Reshaping a nanobody against ribosomal protein uS7

A glutamate projects from a helix of the target, and the starting nanobody gathers a run of hydrogen bonds around it. The target is small ribosomal subunit protein uS7 from Candidatus Berkelbacteria, possibly just one domain of it. All structures and binding effects here are computed, and however plausible, none has been measured.

The target sequence is: MRGRSSFKKPHFTLEPKYQDPMLSKLVNKVMIGGKKETAQTIVYAALEKLAAERKVEVPFLLREIVEKASPILEVRSRRVGGANYQVPMEVRPARKVILVMRWLLAAARAVKGKPMADALYNEMKNILDSTGAVMKKREDLHKMAEANRAFAHFARY

The starting binder is: QVQLVESGGGLVQAGGSLRLSCAASGITSSIYYMGWYRQAPGKERELVAGIGTHLGSTYYADSVKGRFTISRDNAKNTVYLQMNSLKPEDTAVYYCAARSIGGRGPDYWGQGTQVTVSS

Structure prediction before any mutation:
Amino acid sequence: MRGRSSFKKPHFTLEPKYQDPMLSKLVNKVMIGGKKETAQTIVYAALEKLAAERKVEVPFLLREIVEKASPILEVRSRRVGGANYQVPMEVRPARKVILVMRWLLAAARAVKGKPMADALYNEMKNILDSTGAVMKKREDLHKMAEANRAFAHFARY
Amino acid sequence: QVQLVESGGGLVQAGGSLRLSCAASGITSSIYYMGWYRQAPGKERELVAGIGTHLGSTYYADSVKGRFTISRDNAKNTVYLQMNSLKPEDTAVYYCAARSIGGRGPDYWGQGTQVTVSS
Repeated sequence: MRGRSSFKKPHFTLEPKYQDPMLSKLVNKVMIGGKKETAQTIVYAALEKLAAERKVEVPFLLREIVEKASPILEVRSRRVGGANYQVPMEVRPARKVILVMRWLLAAARAVKGKPMADALYNEMKNILDSTGAVMKKREDLHKMAEANRAFAHFARY
Repeated sequence: QVQLVESGGGLVQAGGSLRLSCAASGITSSIYYMGWYRQAPGKERELVAGIGTHLGSTYYADSVKGRFTISRDNAKNTVYLQMNSLKPEDTAVYYCAARSIGGRGPDYWGQGTQVTVSS
């Protein structure tokens, strides 16, 4: 039976404080075991502390962080003429966001002995200051792409 | 040396449109965000719109959402602000700005261009 609730696919449920799609994605990435309210508290604590220090609004700050850490290129294995090559390819916009958030969470979770909010705050601060594990991961990705520059034309196959 | 030069300001009637341009020179890969600020007489300078140079993500102040559009021409290192449905409260000096050091405000500013919206 098809009723009035005809959501064919779920939209992101926006986090309640800023109603921001990108911030909602970050909350979902932080969430463990369906504990959405705990994840919201962690994300708000980290971003609001950094935003106050930098005198910017939280949604703008998050966009700065994601923009600065976004990779431009990556390599992917492609089969051309029966051989496999490591081919530099442009990263699509949606994948850029996924990669940044994945790297950010991995870096924050690797920190021992600190609350998650503090670890997340520190890594976001590191990104803005051009340091830390996320920016290193971005740099390494670009170095790999540059090392395989000779195969760039295979991205068109 | 990064230099930012604004153009396109002027006098326009309420409801009208204006397009601001910011030509950037000396841009380095460390510039990750560009945008427009404005300062009305007797008020603090405020962020109006911004655009990222890597992902192209945009931000708009609530007061201009739906009326203003920021865009970037990467080939010319030029950022545009299309201002539609202008109101007298949009009257201000508009500044182009660029960021290379995160979260501490813009590192580079243009000289500003006057926008005046008459009722």

Numbering runs sequentially along each chain, with no antibody scheme. The glutamate is the target's E67, and it hydrogen bonds to binder residues 54 to 57 in CDR2. Beside it lie the target's F60, E64 and K68, while P93, K96 and V97 form a neighbouring patch. Each candidate makes one replacement in the running best, initially the starting binder, and is compared with it.

The binder's L55, in CDR2, rests against the target's E67, P93, K96 and V97, and its backbone bonds to E67. Would L to D at position 55 be likely to compromise the binder's hold? Yes, the predicted hold is far weaker. No reliable pose emerges. Aspartate probably fails because it brings a short, charged side chain to a partly greasy patch, next to an acid.

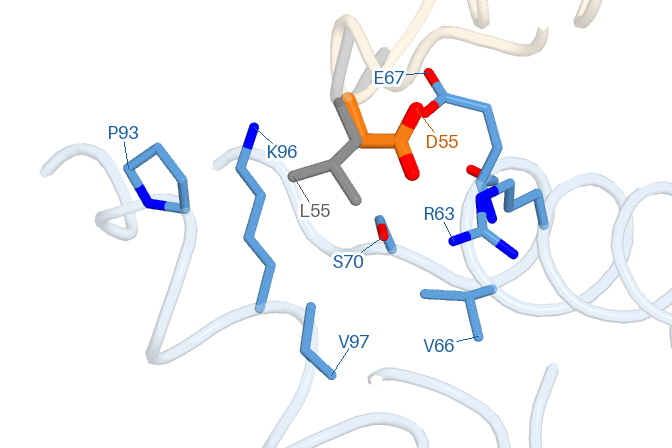
L to D at position 55, overlaid on the earlier pose, with the old side chain gray, the new one orange and target residues, including E67, P93, K96 and V97, blue. Dashes in these pictures mark polar contacts in a single prediction; the text counts only contacts that most of the models share.

In CDR1, the binder's Y33 lies against the target's F60 and E67. What would you expect Y to V at position 33 to do to the strength of binding, if anything? It probably strengthens it, and this candidate becomes the running best. Valine touches the same two residues, so the contacts do not explain the gain. A compact hydrophobic group may simply fit more easily than a ring.

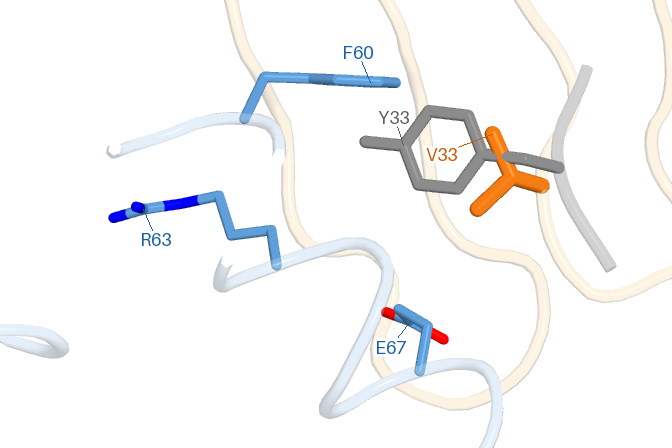
Y to V at position 33, with the target's F60, R63 and E67.

The binder's H54, in CDR2, bonds through its backbone to the target's E67 and K96, and through its side chain to the backbone of E67. Would H to Q at position 54 hurt how the binder sticks? No, it is predicted to help, and Q54 joins V33 in the running best. Glutamine keeps the backbone bond to E67, nestles against E67 and S70, and bonds to K96 with its side chain, so a flexible amide seems to suit this polar spot. The binder's CDR3 also gains contacts with the target's K68 and D129, while CDR2 gives up contacts with P59 and R63.

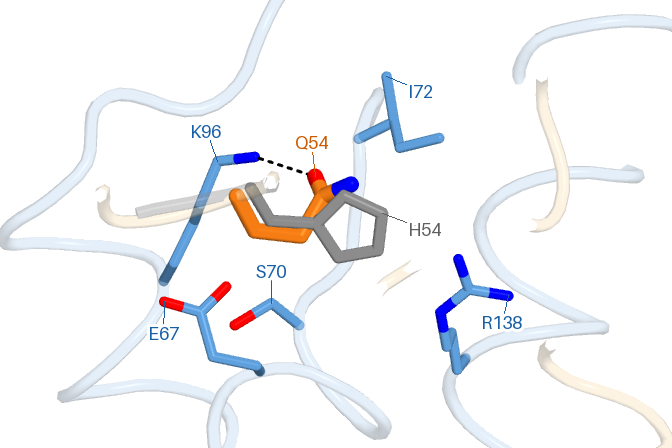
H to Q at position 54, with the target's E67, S70 and K96.

The binder's I31, in CDR1, has no lasting contact with the target. How does I to N at position 31 alter recognition? Predicted recognition worsens sharply. Asparagine only grazes the target's K68, the pose shifts, and the binder's Y32 loses its contacts with the target's E64 and E67. Isoleucine may support the loop that positions Y32.

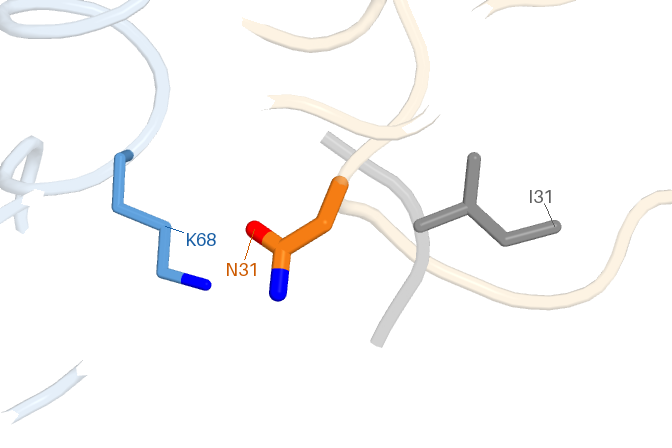
I to N at position 31, with the target's K68.

In CDR3, the binder's R104 leans on the target's D129. Could R to Q at position 104 cost the binder some of its grip? Yes, the modelled grip loosens greatly. The binder finds no convincing placement. Glutamine is polar but uncharged, which suggests that arginine's charge or reach matters beside this aspartate.

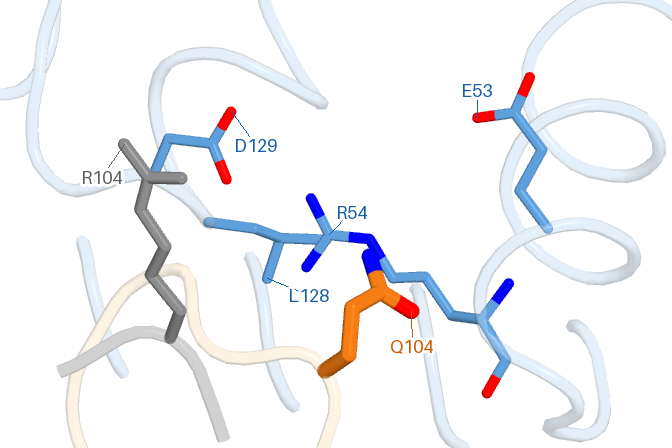
R to Q at position 104, overlaid on the earlier pose, with the target's R54, L128 and D129.

The binder's R99, also in CDR3, lies against the target's E64 and forms a salt bridge with it. Does R to N at position 99 confer improved recognition? No, recognition is predicted to worsen. The binder takes a different pose, in which asparagine just brushes the target's R149. A short, neutral side chain cannot supply the salt bridge, which probably helped to orient the binder.

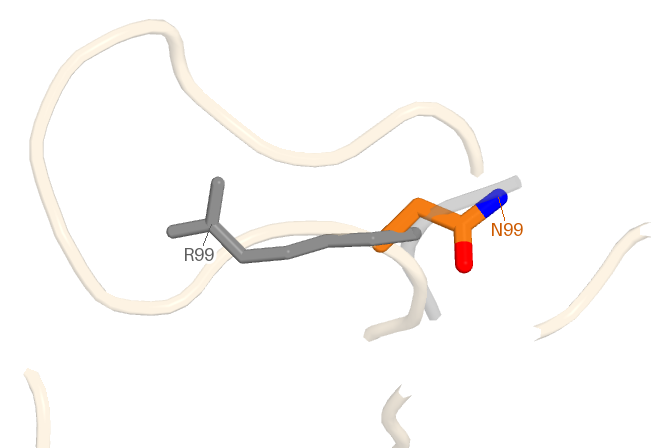
R to N at position 99, with the old binder overlaid on the new pose.

In the running best, the binder's L55 sits against the target's V66, E67, P93, K96 and V97, with its backbone bonded to E67. Is L to F at position 55 likely to compromise the hold? Yes, the hold probably weakens. Phenylalanine keeps all those contacts, but the binder's Y32 lets go of the target's E64, and the binder's S57 loses a backbone bond to E67. The larger ring may nudge its neighbours out of place. Taken with the aspartate result, this points to a patch that prefers a hydrophobic group of moderate size.

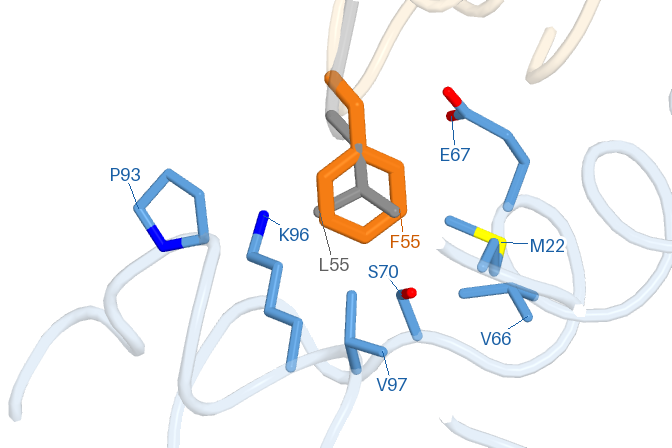
L to F at position 55, with the target's V66, E67, P93, K96 and V97.

The binder's Q54 touches the target's E67 and S70 and makes hydrogen bonds to E67 and K96. What should Q to F at position 54 do to the strength of binding, if anything? It is predicted to weaken it greatly. No dependable pose is found. Histidine and glutamine can both hydrogen bond through their side chains, whereas phenylalanine cannot, and its bulk may also crowd the site.

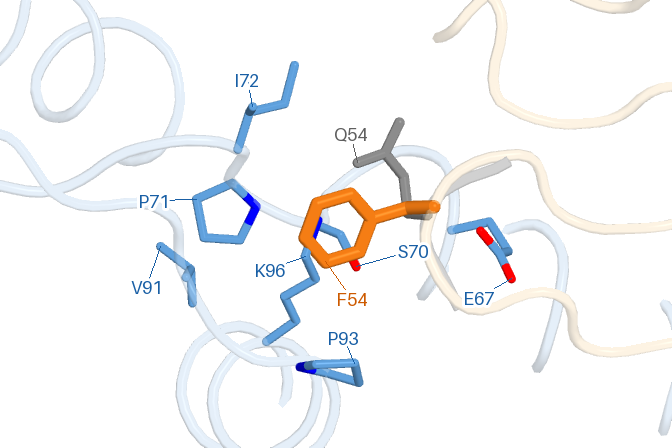
Q to F at position 54, overlaid on the earlier pose, with the target's E67, S70, I72 and K96.

The binder's R104 still rests on the target's D129. Would R to S at position 104 hurt how the binder sticks? Yes, it is predicted to hurt. Serine merely skims the target's R54. The backbone of the binder's G103 trades a bond to the target's K68 for one to R54, and the binder's Y32 loses its bond to E64. Losing the long cation is again the likely cause, though the contacts do not say why serine costs less than glutamine.

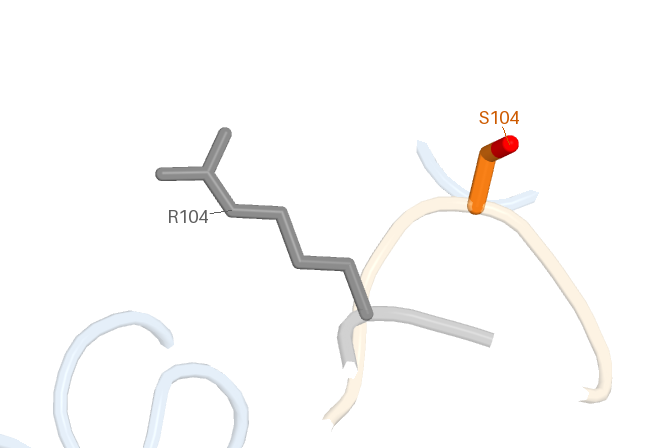
R to S at position 104, with the old binder overlaid on the new pose.

The same arginine, against the target's D129, can be exchanged for an acid. How does R to E at position 104 alter the way the binder recognises the target? Computed recognition becomes far worse. No trustworthy pose results. Glutamate removes the positive charge, as glutamine and serine do, and may also repel D129.

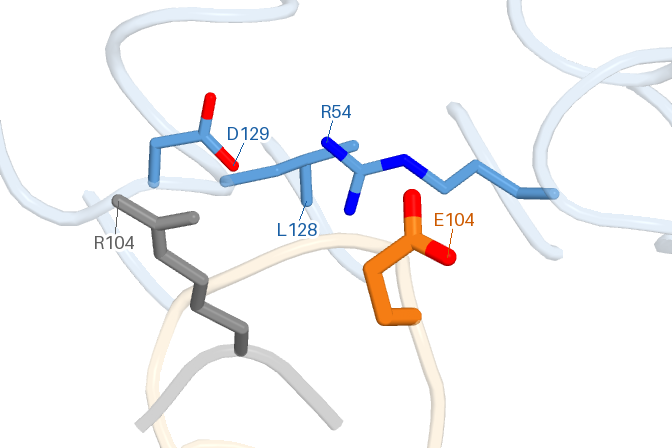
R to E at position 104, overlaid on the earlier pose, with the target's R54, L128 and D129.

The binder's Y32, in CDR1, spreads across the target's E64, E67 and K68 and hydrogen bonds to E64. Could Y to D at position 32 cost the binder some grip? Yes, a large loss of grip is predicted. The binder has no settled position. Aspartate gives up the ring's broad surface and puts a negative charge near two glutamates, and either could be responsible.

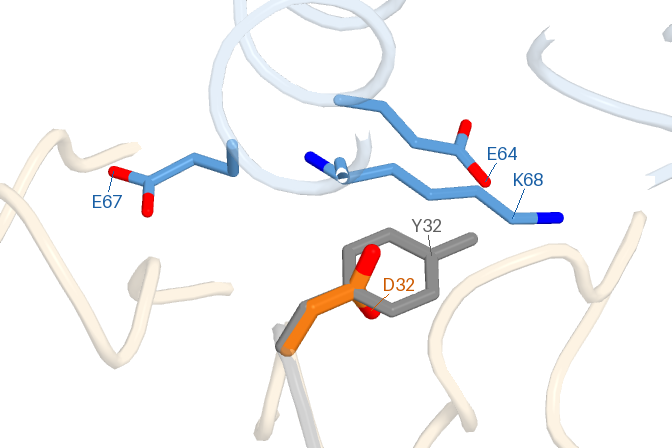
Y to D at position 32, overlaid on the earlier pose, with the target's E64, E67 and K68.

In CDR3, the binder's G102 makes only glancing contact with the target's S130. Does G to P at position 102 improve recognition? No, predicted recognition is much poorer. No credible pose appears. Proline restricts the backbone and lacks an amide hydrogen, so it may prevent a loop shape that glycine allows.

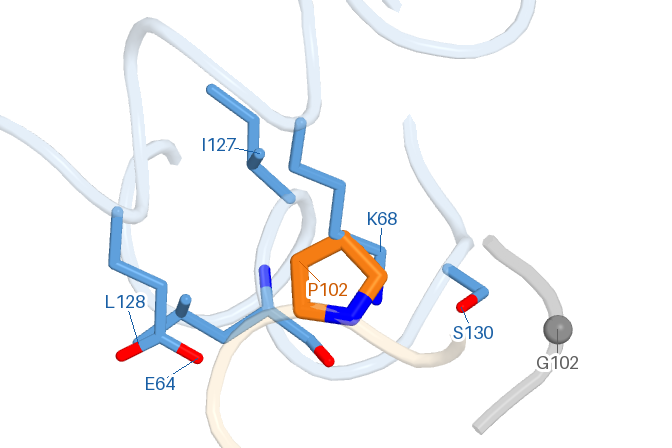
G to P at position 102, overlaid on the earlier pose, with the target's K68, L128 and S130.

The binder's S100, in the same loop, just reaches the target's K68. Would S to H at position 100 compromise the hold? That is unlikely; the predicted hold stays about the same, and the running best keeps serine. Histidine makes no persistent contact, which may be why it is tolerated. The binder's R104 gains a salt bridge with the target's D129, without a clear overall benefit.

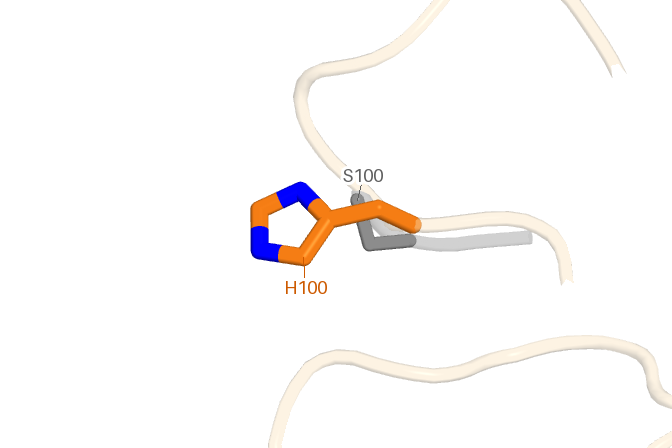
S to H at position 100.

The binder's T53, in CDR2, bonds through its backbone to the target's E67. What would you expect of T to R at position 53 for binding strength? Binding probably strengthens, and the running best now carries V33, R53 and Q54. The arginine itself hardly touches E67. The pose shifts, and the binder's V33 gains contact with the target's F60, R63 and E64. Meanwhile the binder's Y32 loses its bond to E64, its Q54 leaves the target's S70, and its L55 leaves V97. The gain may come from this reseating, or from added positive charge near an acidic stretch of helix.

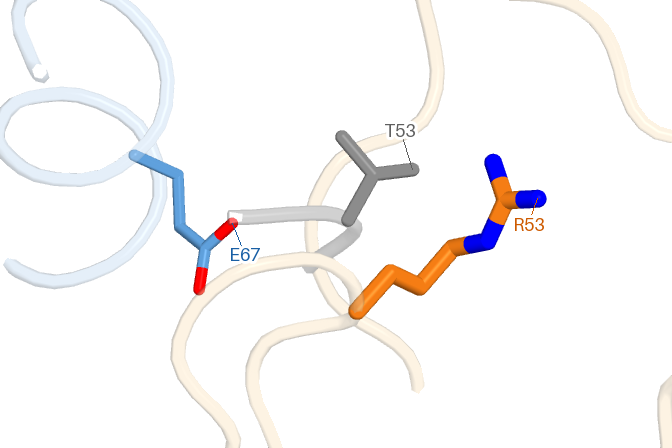
T to R at position 53, with the target's E67.

The binder's G105, in CDR3, has no regular contact with the target. Would G to W at position 105 hurt how the binder sticks? Yes, it is predicted to hurt badly. Tryptophan finds no steady partner either, and the pose moves. Some contacts form, but the binder's V33 leaves the target's R63, and its framework residue Y37 loses its bond and packing with the target's E57. The bulky ring probably disturbs the shape of CDR3.

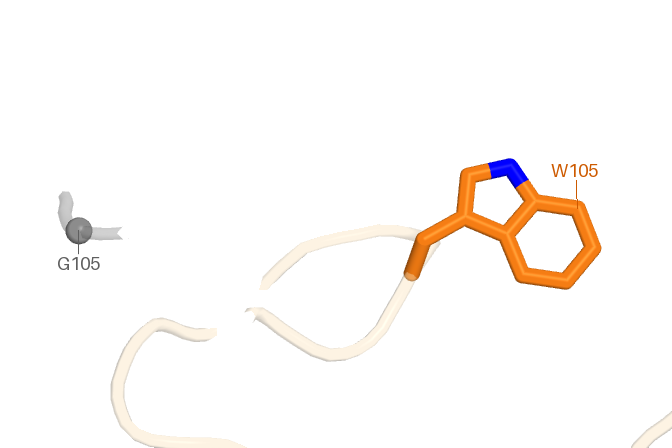
G to W at position 105, with the old binder overlaid on the new pose.

In CDR2, the binder's G52 lightly touches the target's E67. How does G to A at position 52 alter recognition? Modelled recognition worsens greatly. Alanine touches E67 just as lightly, but the binder's Q54 loses its hydrogen bonds to the target's K96 and to the backbone of E67, despite some new packing nearby. Even one methyl group may be enough to distort this loop.

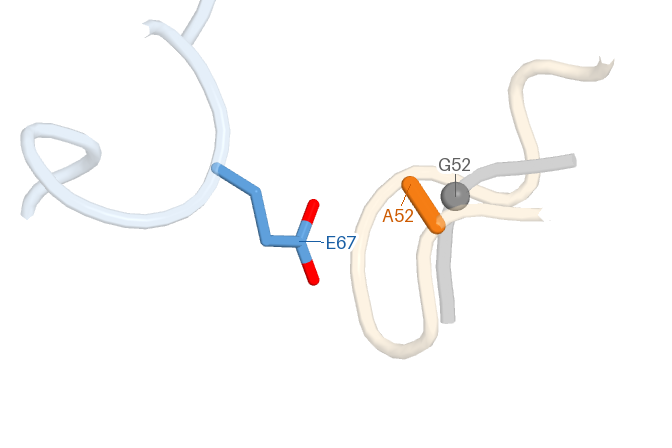
G to A at position 52, with the target's E67.

The binder's Y59, in CDR2, lies against the target's D20, P59 and R63. Could Y to H at position 59 cost the binder some of its grip? Yes, the computed grip is far looser. Histidine rests on the target's F60 instead, and in the shifted pose the binder's V33 leaves R63 and its Y37 leaves E57. The smaller, more polar ring probably cannot span the surface that tyrosine covers.

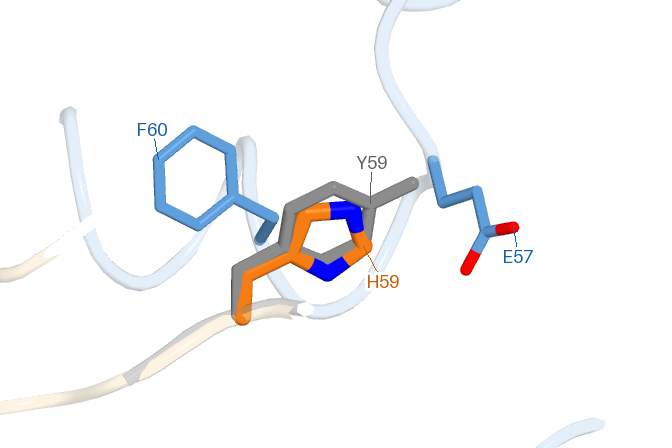
Y to H at position 59, with the old binder overlaid on the new pose and the target's E57 and F60 shown.

The binder's I31 still has no lasting target contact now that the running best carries R53. Does I to N at position 31 improve recognition in this setting? No, predicted recognition is again far worse. This time no reliable pose forms. Direct contacts explain neither loss, which fits a role for isoleucine in the binder's own structure.

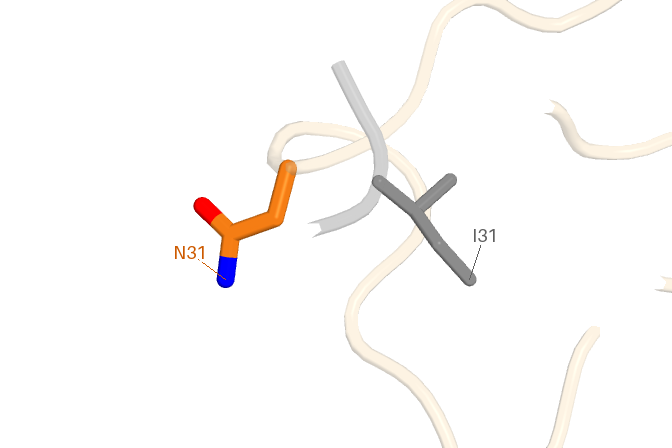
I to N at position 31, overlaid on the earlier pose.

The best design overall carries Y to V at position 33, T to R at position 53 and H to Q at position 54. It is predicted to bind far better than the start, with a confidently modelled interface.

Its sequence is: QVQLVESGGGLVQAGGSLRLSCAASGITSSIYVMGWYRQAPGKERELVAGIGRQLGSTYYADSVKGRFTISRDNAKNTVYLQMNSLKPEDTAVYYCAARSIGGRGPDYWGQGTQVTVSS

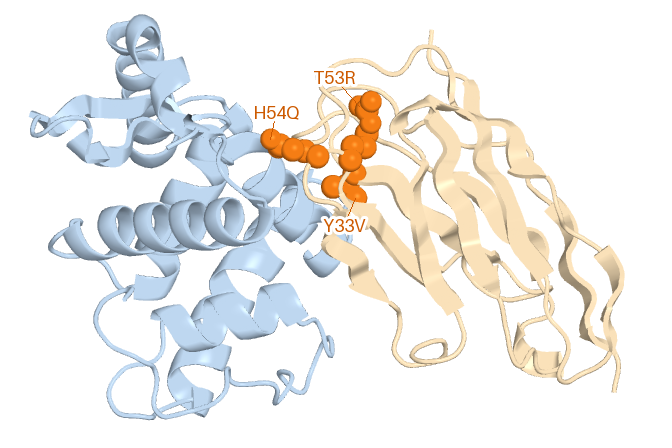
The whole final complex, with the target pale blue, the binder pale orange and the side chains that differ from the start as orange spheres.

The predictions favor a binder that meets the target's E67 with backbone hydrogen bonds from CDR2. They favor glutamine at binder position 54 to reach the target's K96, leucine at 55 against P93 and K96, and arginine at 53, whose benefit seems indirect. Along the target's central helix, they favor tyrosine at binder position 32 over E67 and K68, compact valine at 33 against F60, R63 and E64, and tyrosine at 59 against P59, R63 and the nearby D20.

In CDR3 they favor keeping both arginines. In the final model, the binder's R104 forms a salt bridge with the target's D129, despite lying near the target's R54. The binder's R99 now bonds to the backbone of the target's K55 and lies against V56 and F60. The binder's Y37, L47, T58, K65 and I101 add contacts, but their side-chain preferences are untested.

The predictions disfavor acids at binder positions 32, 55 and 104, phenylalanine at 54 or 55, and histidine at 59. They also favor leaving the binder's I31, G52, G102 and G105 alone: these touch the target little or not at all, yet each replacement tried there brings a large predicted loss.